Reshaping a minibinder against a bacterial lumazine-binding protein

The target, a bacterial lumazine-binding protein: MTDSEKEAVRKVIQNYIDGTYQGDAKLLRDCFHKNAVMNGYLEEQLLMGGPEPFFENIENNPSMAEGGAPYKGEIASIDVVGNVASVTLKETGFGGSMAFTDYFHLIKEAGQWKIISKTFTTE

The starting design, a helical minibinder of 68 residues: HRATMARIEELFDQIRADPGAPEAKQRLREAADLTNELQETADEEELKIVRKFYTEIWNLFLLISKAN

A model of the two together, with the target as the first chain:
Amino acid sequence: MTDSEKEAVRKVIQNYIDGTYQGDAKLLRDCFHKNAVMNGYLEEQLLMGGPEPFFENIENNPSMAEGGAPYKGEIASIDVVGNVASVTLKETGFGGSMAFTDYFHLIKEAGQWKIISKTFTTE
Amino acid sequence: HRATMARIEELFDQIRADPGAPEAKQRLREAADLTNELQETADEEELKIVRKFYTEIWNLFLLISKAN
């Protein structure tokens, strides 16, 4: 049913939020499809490619949770149609004070929802 | 491609030496632009280097942010 799929998609994005805050690169990698792309803007810097540079940054640095950062993620919308989904996430307090808007697309493959695209910008 | 990679590394070094400098953000933008150009024509081995450049761009973005 649509509500149960929406909650399954919400759980993937919540795991993304938790992994980001806790510095859990393994949890983050599990949210993403192996072929996922991650493109976006860090202020004026356009980054193109996949999510691994983000995972490596998280993995190689102290976590926001260890520093007590005021990081919060708010899921602004979830839209599910069949085996595909779109999610808008608003992150605040990243690294202390930074804000991001993230546009996710997901697919359901073999009974599991995975992120196939993250397009992002700092605010 | 070797000259482009060397320039990217030089920009990274300059940022690390003075992340609070007024030029630091412009240096990071140039490094990102060059990395994007490099990615367009990179072979499989060069793509491994490109990915490490993007990782460093993330690291240096956060370093500049802390310095300001």

The target's site combines hydrophobic strand residues (including Leu42, Leu46, Leu47, Met48, Phe94, Met98 and Phe120), an acidic loop (Glu43, Glu44) and a helix running through Pro53, Glu56 and Asn57. The binder meets it with its second and third helices. All structures and binding outcomes here come from computer prediction, not from measurement.

Each candidate is made from, and compared with, the best design so far, called the working design. Swaps are always in the binder, and the partners its residues touch are always the target's.

We begin with K25N+L28T, on the binder's second helix, where Lys25 forms a salt bridge with the target's Glu43 and Leu28 rests against Gln45. The way I see it, this is a large predicted loss for binding. The model cannot place the candidate reliably, so there are no new contacts to read. Losing charge and hydrophobic bulk together may be responsible.

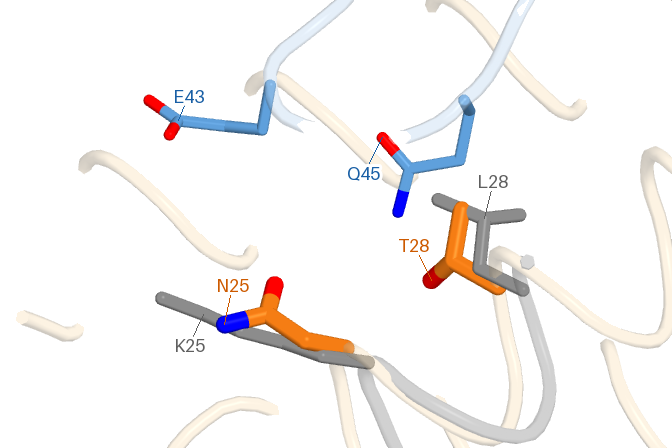
K25N+L28T near the target's Glu43 and Gln45, with old side chains gray, new ones orange and target residues blue. In every panel, a dashed line is a polar contact in that particular model; only those that persist from model to model count as bonds in the text.

In A32S+R51Q, the binder's Ala32 lies against Gln45, and Arg51, on the third helix, grazes Pro53. In this variant the predicted bond with the target is stronger, and it becomes the working design. Ser32 keeps the Gln45 contact, while Gln51 settles against Glu52 and Pro53 and hydrogen-bonds to Glu56. That fit may explain the gain, though neither swap is isolated.

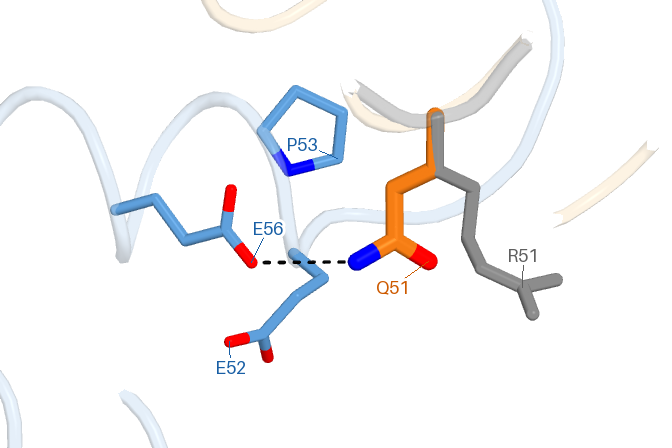
R51Q beside the target's Glu52, Pro53 and Glu56.

L28E+S32D+L62I replaces the binder's Leu28 and Ser32, both on Gln45, and Leu62, on Met98. For this candidate, predicted binding is much lower, and no dependable pose emerges. Added carboxylates near the target's acidic loop could be repelled.

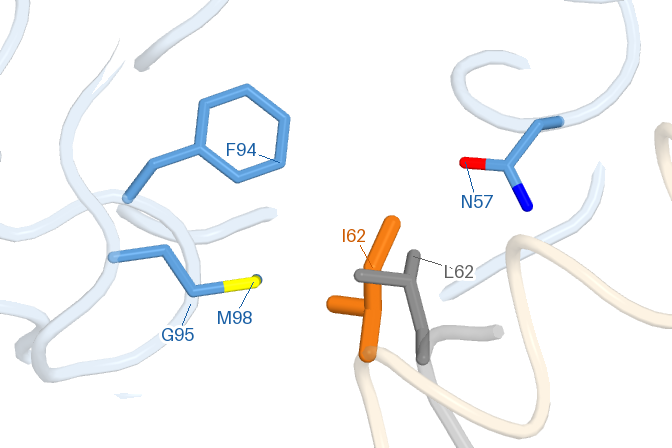
L62I, overlaid on the earlier design's pose, near the target's Asn57, Phe94 and Met98.

K25R+W58Y+S65H changes the binder's Lys25, paired with Glu43; Trp58, nestled among Leu42, Leu47, Pro53, Phe54, Asn57, Phe100 and Phe120; and Ser65, which brushes Met98. I read the prediction as a large loss. Arg25 keeps the salt bridge and His65 meets Met98, but Tyr58 misses Phe100 and Phe120, and the binder's Phe61 leaves Thr122. The smaller ring probably underfills the pocket.

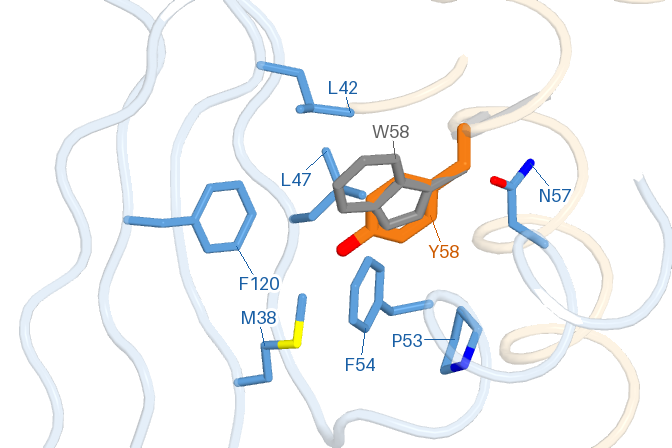
W58Y among the target's Leu42, Leu47, Pro53, Phe54 and Phe120.

K25L alone replaces the lysine paired with the target's Glu43. In this variant the modelled bond is weaker than in the working design. Leu25 shows a backbone hydrogen bond with Gln45, which apparently cannot make up for the missing charge pair.

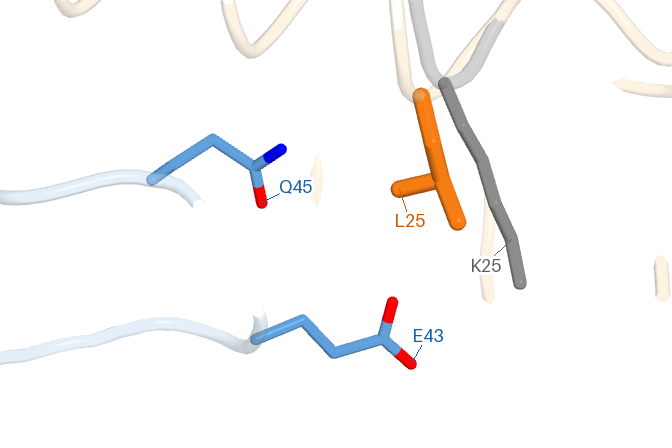
K25L near the target's Glu43 and Gln45.

L28S+Q51R+N59Q alters the binder's Leu28, on Gln45; Gln51, on Glu52, Pro53 and Glu56; and Asn59, hydrogen-bonded to Asn57 and Asn61. Here computed binding is much lower. Ser28 hydrogen-bonds to Gln45, Gln59 keeps its partners, and the binder's Tyr54 gains a bond to the Met48 backbone. However, Arg51 lacks the Glu56 bond, and the binder's Ser32, Trp58 and Phe61 lose packing, which suggests a looser fit overall.

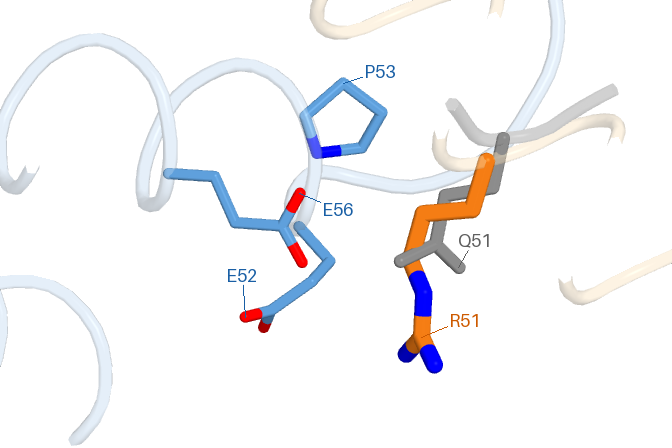
Q51R beside the target's Glu52, Pro53 and Glu56.

In F61M+L62N, the binder's Phe61 starts against Leu42, Glu43, Met98 and Thr122, and Leu62 against Met98. As I see it, the predicted loss is large. Met61 retains only Leu42 and Glu43, Asn62 hardly reaches the target, and the binder's Gln39 loses its hydrogen bond to the Met48 backbone. Uncovering the hydrophobic surface around Met98 is a likely cost.

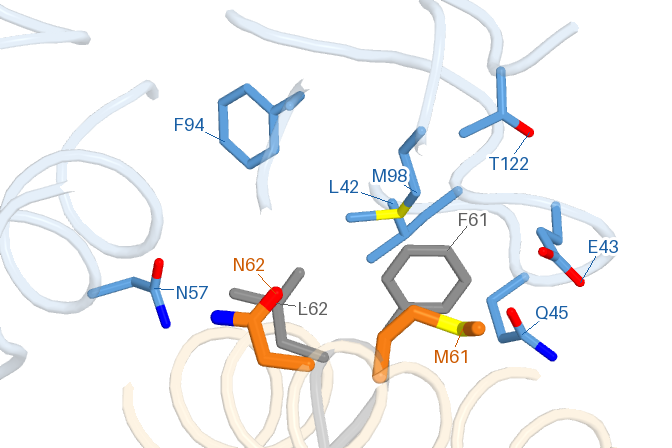
F61M+L62N near the target's Leu42, Glu43, Met98 and Thr122.

Q51Y+I57Y replaces the binder's Gln51, on Glu52, Pro53 and Glu56, and Ile57, on Leu47. In this variant the expected bond is far weaker. Its placement is too uncertain to interpret, although the added rings may crowd the interface.

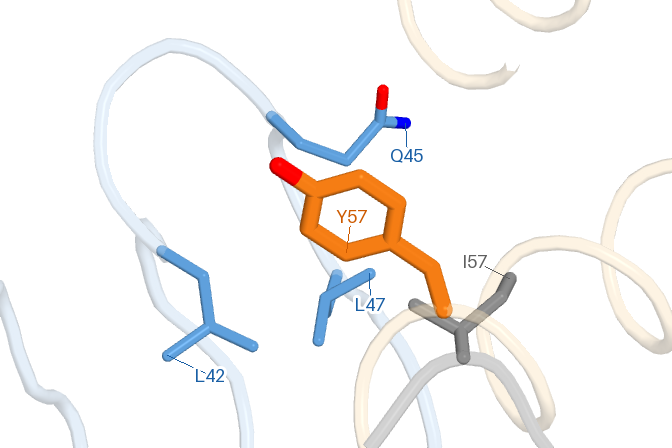
I57Y near the target's Leu42, Gln45 and Leu47.

M5I+S32A+Q51E changes the binder's Met5, on the first helix without a steady partner; Ser32, on Gln45; and Gln51 again. For this candidate, predicted binding is about steady, and the working design stays. Ile5 remains uninvolved, Ala32 still meets Gln45, and Glu51 packs as glutamine did. Retained packing may be why its like charge near Glu56 is tolerated.

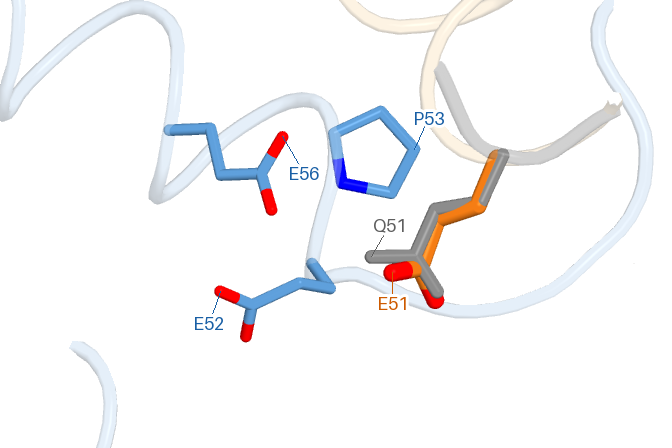
Q51E beside the target's Glu52, Pro53 and Glu56.

Q51H+T55L replaces the binder's Gln51 and Thr55, which both touch Pro53 and hydrogen-bond to Glu56. To my eye, the prediction shows a large loss. His51 preserves its bond, but Leu55 cannot, and it trades Pro53 for Asn57, while the binder's Trp58 leaves Phe100. Replacing a small hydroxyl-bearing residue with a bulkier, greasy one beside a carboxylate is a plausible cause.

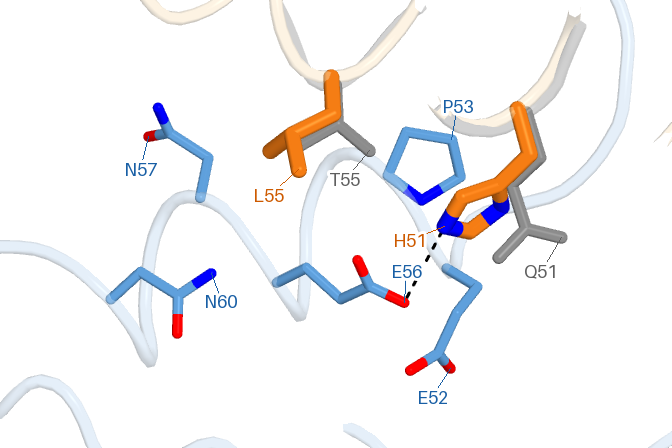
Q51H+T55L near the target's Glu52, Pro53, Glu56 and Asn57.

N36L replaces a second-helix asparagine that hydrogen-bonds to the backbone of the target's Leu46. In this variant the predicted bond with the target is stronger, and the swap is carried forward. Leu36 lies against Leu46 and Met48, and the binder's Gln39 adds packing against Met48, though Gln51 loses its Glu56 bond. Burying these hydrophobic side chains seems worth more than the hydrogen bonds given up.

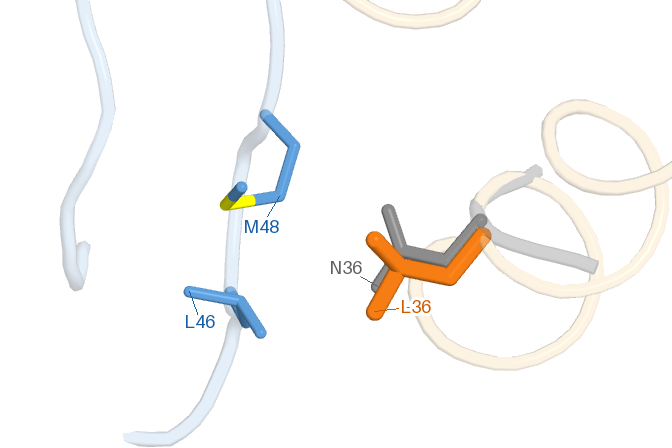
N36L beside the target's Leu46 and Met48.

R29S replaces an arginine that lies against the target's Glu44 and forms a salt bridge with it. For R29S, modelled binding is much lower. Ser29 only skims Glu44 and Gln45. This isolated swap suggests that the acidic loop needs arginine's reach, its charge, or both.

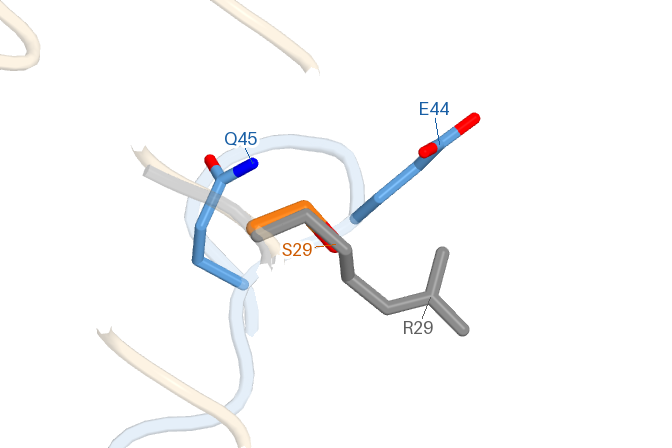
R29S near the target's Glu44 and Gln45.

S65K replaces a third-helix serine that scarcely meets the target's Met98. The way I see it, this is a predicted non-event, and it is not kept. Lys65 reaches Met98 and forms a salt bridge with Glu43, so the contacts alone do not explain the result. An exposed ion pair may gain little over interacting with water.

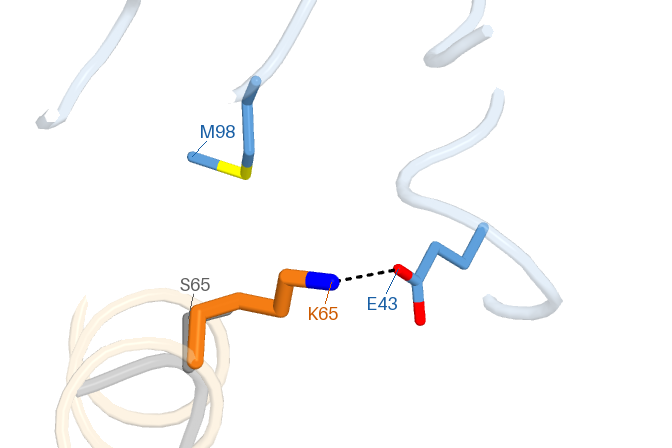
S65K near the target's Glu43 and Met98.

Q51Y+Y54Q+W58V changes the binder's Gln51, on Glu52 and Pro53; Tyr54, on Leu47, Met48 and Pro53; and the pocket-filling Trp58. In this variant the computed bond is far weaker, with no trustworthy pose. Removing the central aromatic rings probably strips away much of the hydrophobic fit.

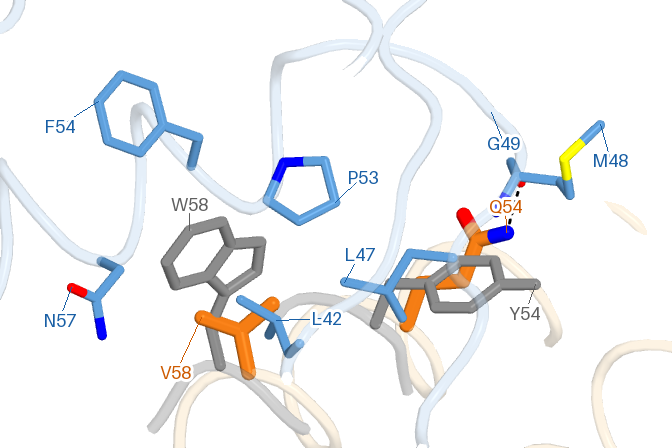
W58V+Y54Q near the target's Leu42, Leu47, Met48, Pro53 and Phe54.

In H1N+D33E+L62F, the binder's His1 and Asp33 have no steady partners, and Leu62 now only brushes Asn57, Phe94 and Met98. For this candidate, predicted binding is higher, and it becomes the working design. Phe62 rests against Phe94, while Asn1 and Glu33 stay uninvolved. The binder's Ile57 gains Gln45, Trp58 trades Phe100 for Met38, and Gln39 stops packing against Met48. The aromatic pairing is the likeliest reason, but it is not tested alone.

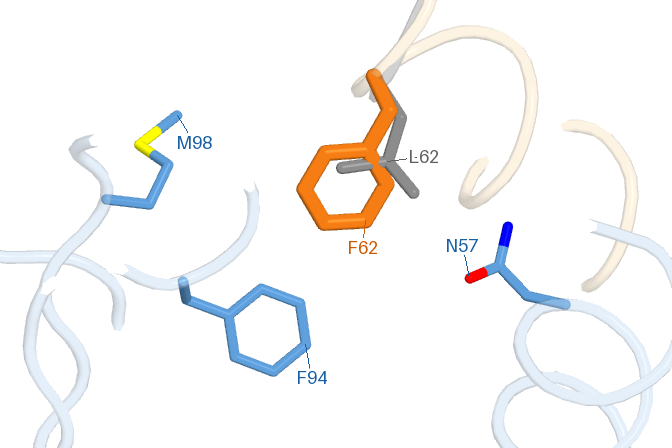
L62F near the target's Asn57, Phe94 and Met98.

L36V+T41V+Q51R alters the binder's Leu36, on Leu46 and Met48; Thr41, without a steady partner; and Gln51, on Glu52 and Pro53. I read this as a predicted loss. Val36 reaches only Leu46, Val41 stays uninvolved, and Arg51 merely grazes Pro53. The binder's Gln39 regains packing against Met48, apparently too little to compensate.

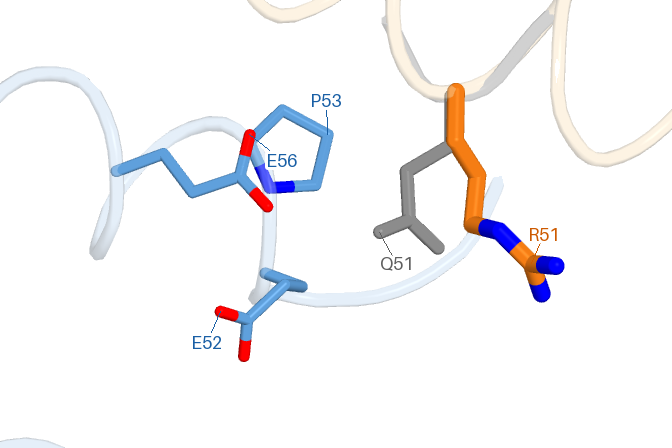
Q51R beside the target's Glu52, Pro53 and Glu56.

S32A+Q51E+W58P changes the binder's Ser32, on Gln45; Gln51, on Glu52 and Pro53; and Trp58 in its pocket. In this variant the predicted bond is far weaker. Ala32 and Glu51 behave as before, but Pro58 touches only Leu42. The binder's Thr55 gains a backbone bond with Asn57, while Leu36, Gln39 and Ile57 lose contacts. Since the other swaps were tolerated earlier, I suspect proline, which vacates the pocket and tends to break helices.

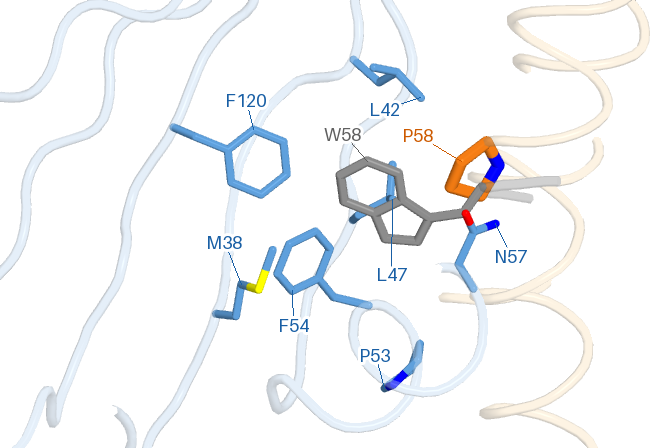
W58P among the target's Met38, Leu42, Leu47, Phe54 and Phe120.

S32N+N59S+F61Y replaces the binder's Ser32, on Gln45; Asn59, bonded to Asn57 and Asn61; and Phe61, on Leu42, Glu43 and Met98. For this candidate, expected binding is much lower. Asn32 adds a bond to the Leu46 backbone and Tyr61 keeps its neighbors, but Ser59 barely reaches Asn57. Its lost hydrogen bonds may explain the drop.

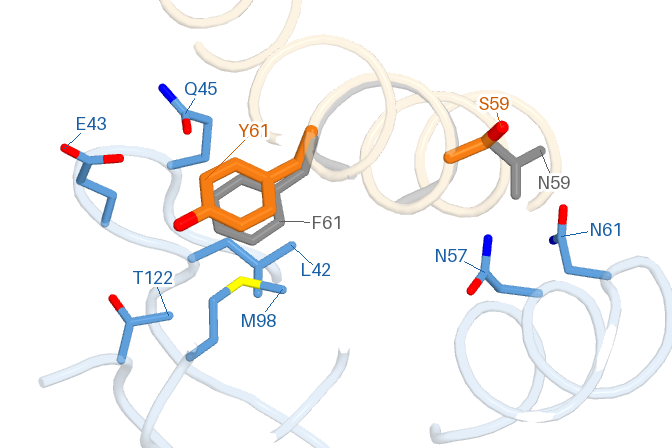
F61Y+N59S near the target's Leu42, Glu43, Asn57, Asn61 and Met98.

The best design overall carries H1N+A32S+D33E+N36L+R51Q+L62F. It has a confidently modelled interface and is predicted to bind far better than the start.

Its sequence: NRATMARIEELFDQIRADPGAPEAKQRLREASELTLELQETADEEELKIVQKFYTEIWNLFFLISKAN

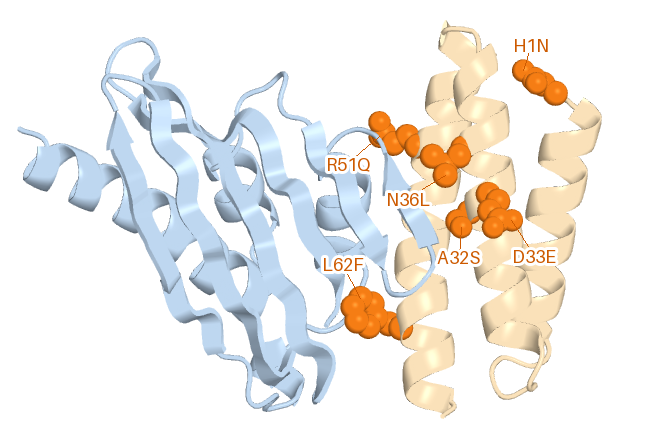
The final complex, with the target pale blue, the binder pale orange and side chains that differ from the start as orange spheres.

What does this target want from a binder? The predictions favor a hydrophobic center on the third helix: Trp58 filling the pocket, flanked by Tyr54, Ile57 and Phe61, with Phe62 against the target's Phe94. These preferences are inferred from combined swaps. Single swaps give firmer support on the second helix, for Leu36 over the target's Leu46 and Met48, and for Arg29 and Lys25 toward its acidic loop, although the Lys25 salt bridge is not seen in the final model.

Around that center, the predictions favor keeping the binder's Leu28 and a small residue at 32 against the target's Gln45, and glutamine at 51, where glutamate appears tolerable. The binder's Thr55 and Asn59 supply hydrogen bonds to the target's helix, with Lys52 also pairing with its Glu56, and Gln39 bonds to the Met48 backbone. The modelled results argue against shrinking the central aromatics, putting proline at 58, or removing positive charge or adding acids near the loop. An extra salt bridge from position 65 brings no predicted benefit.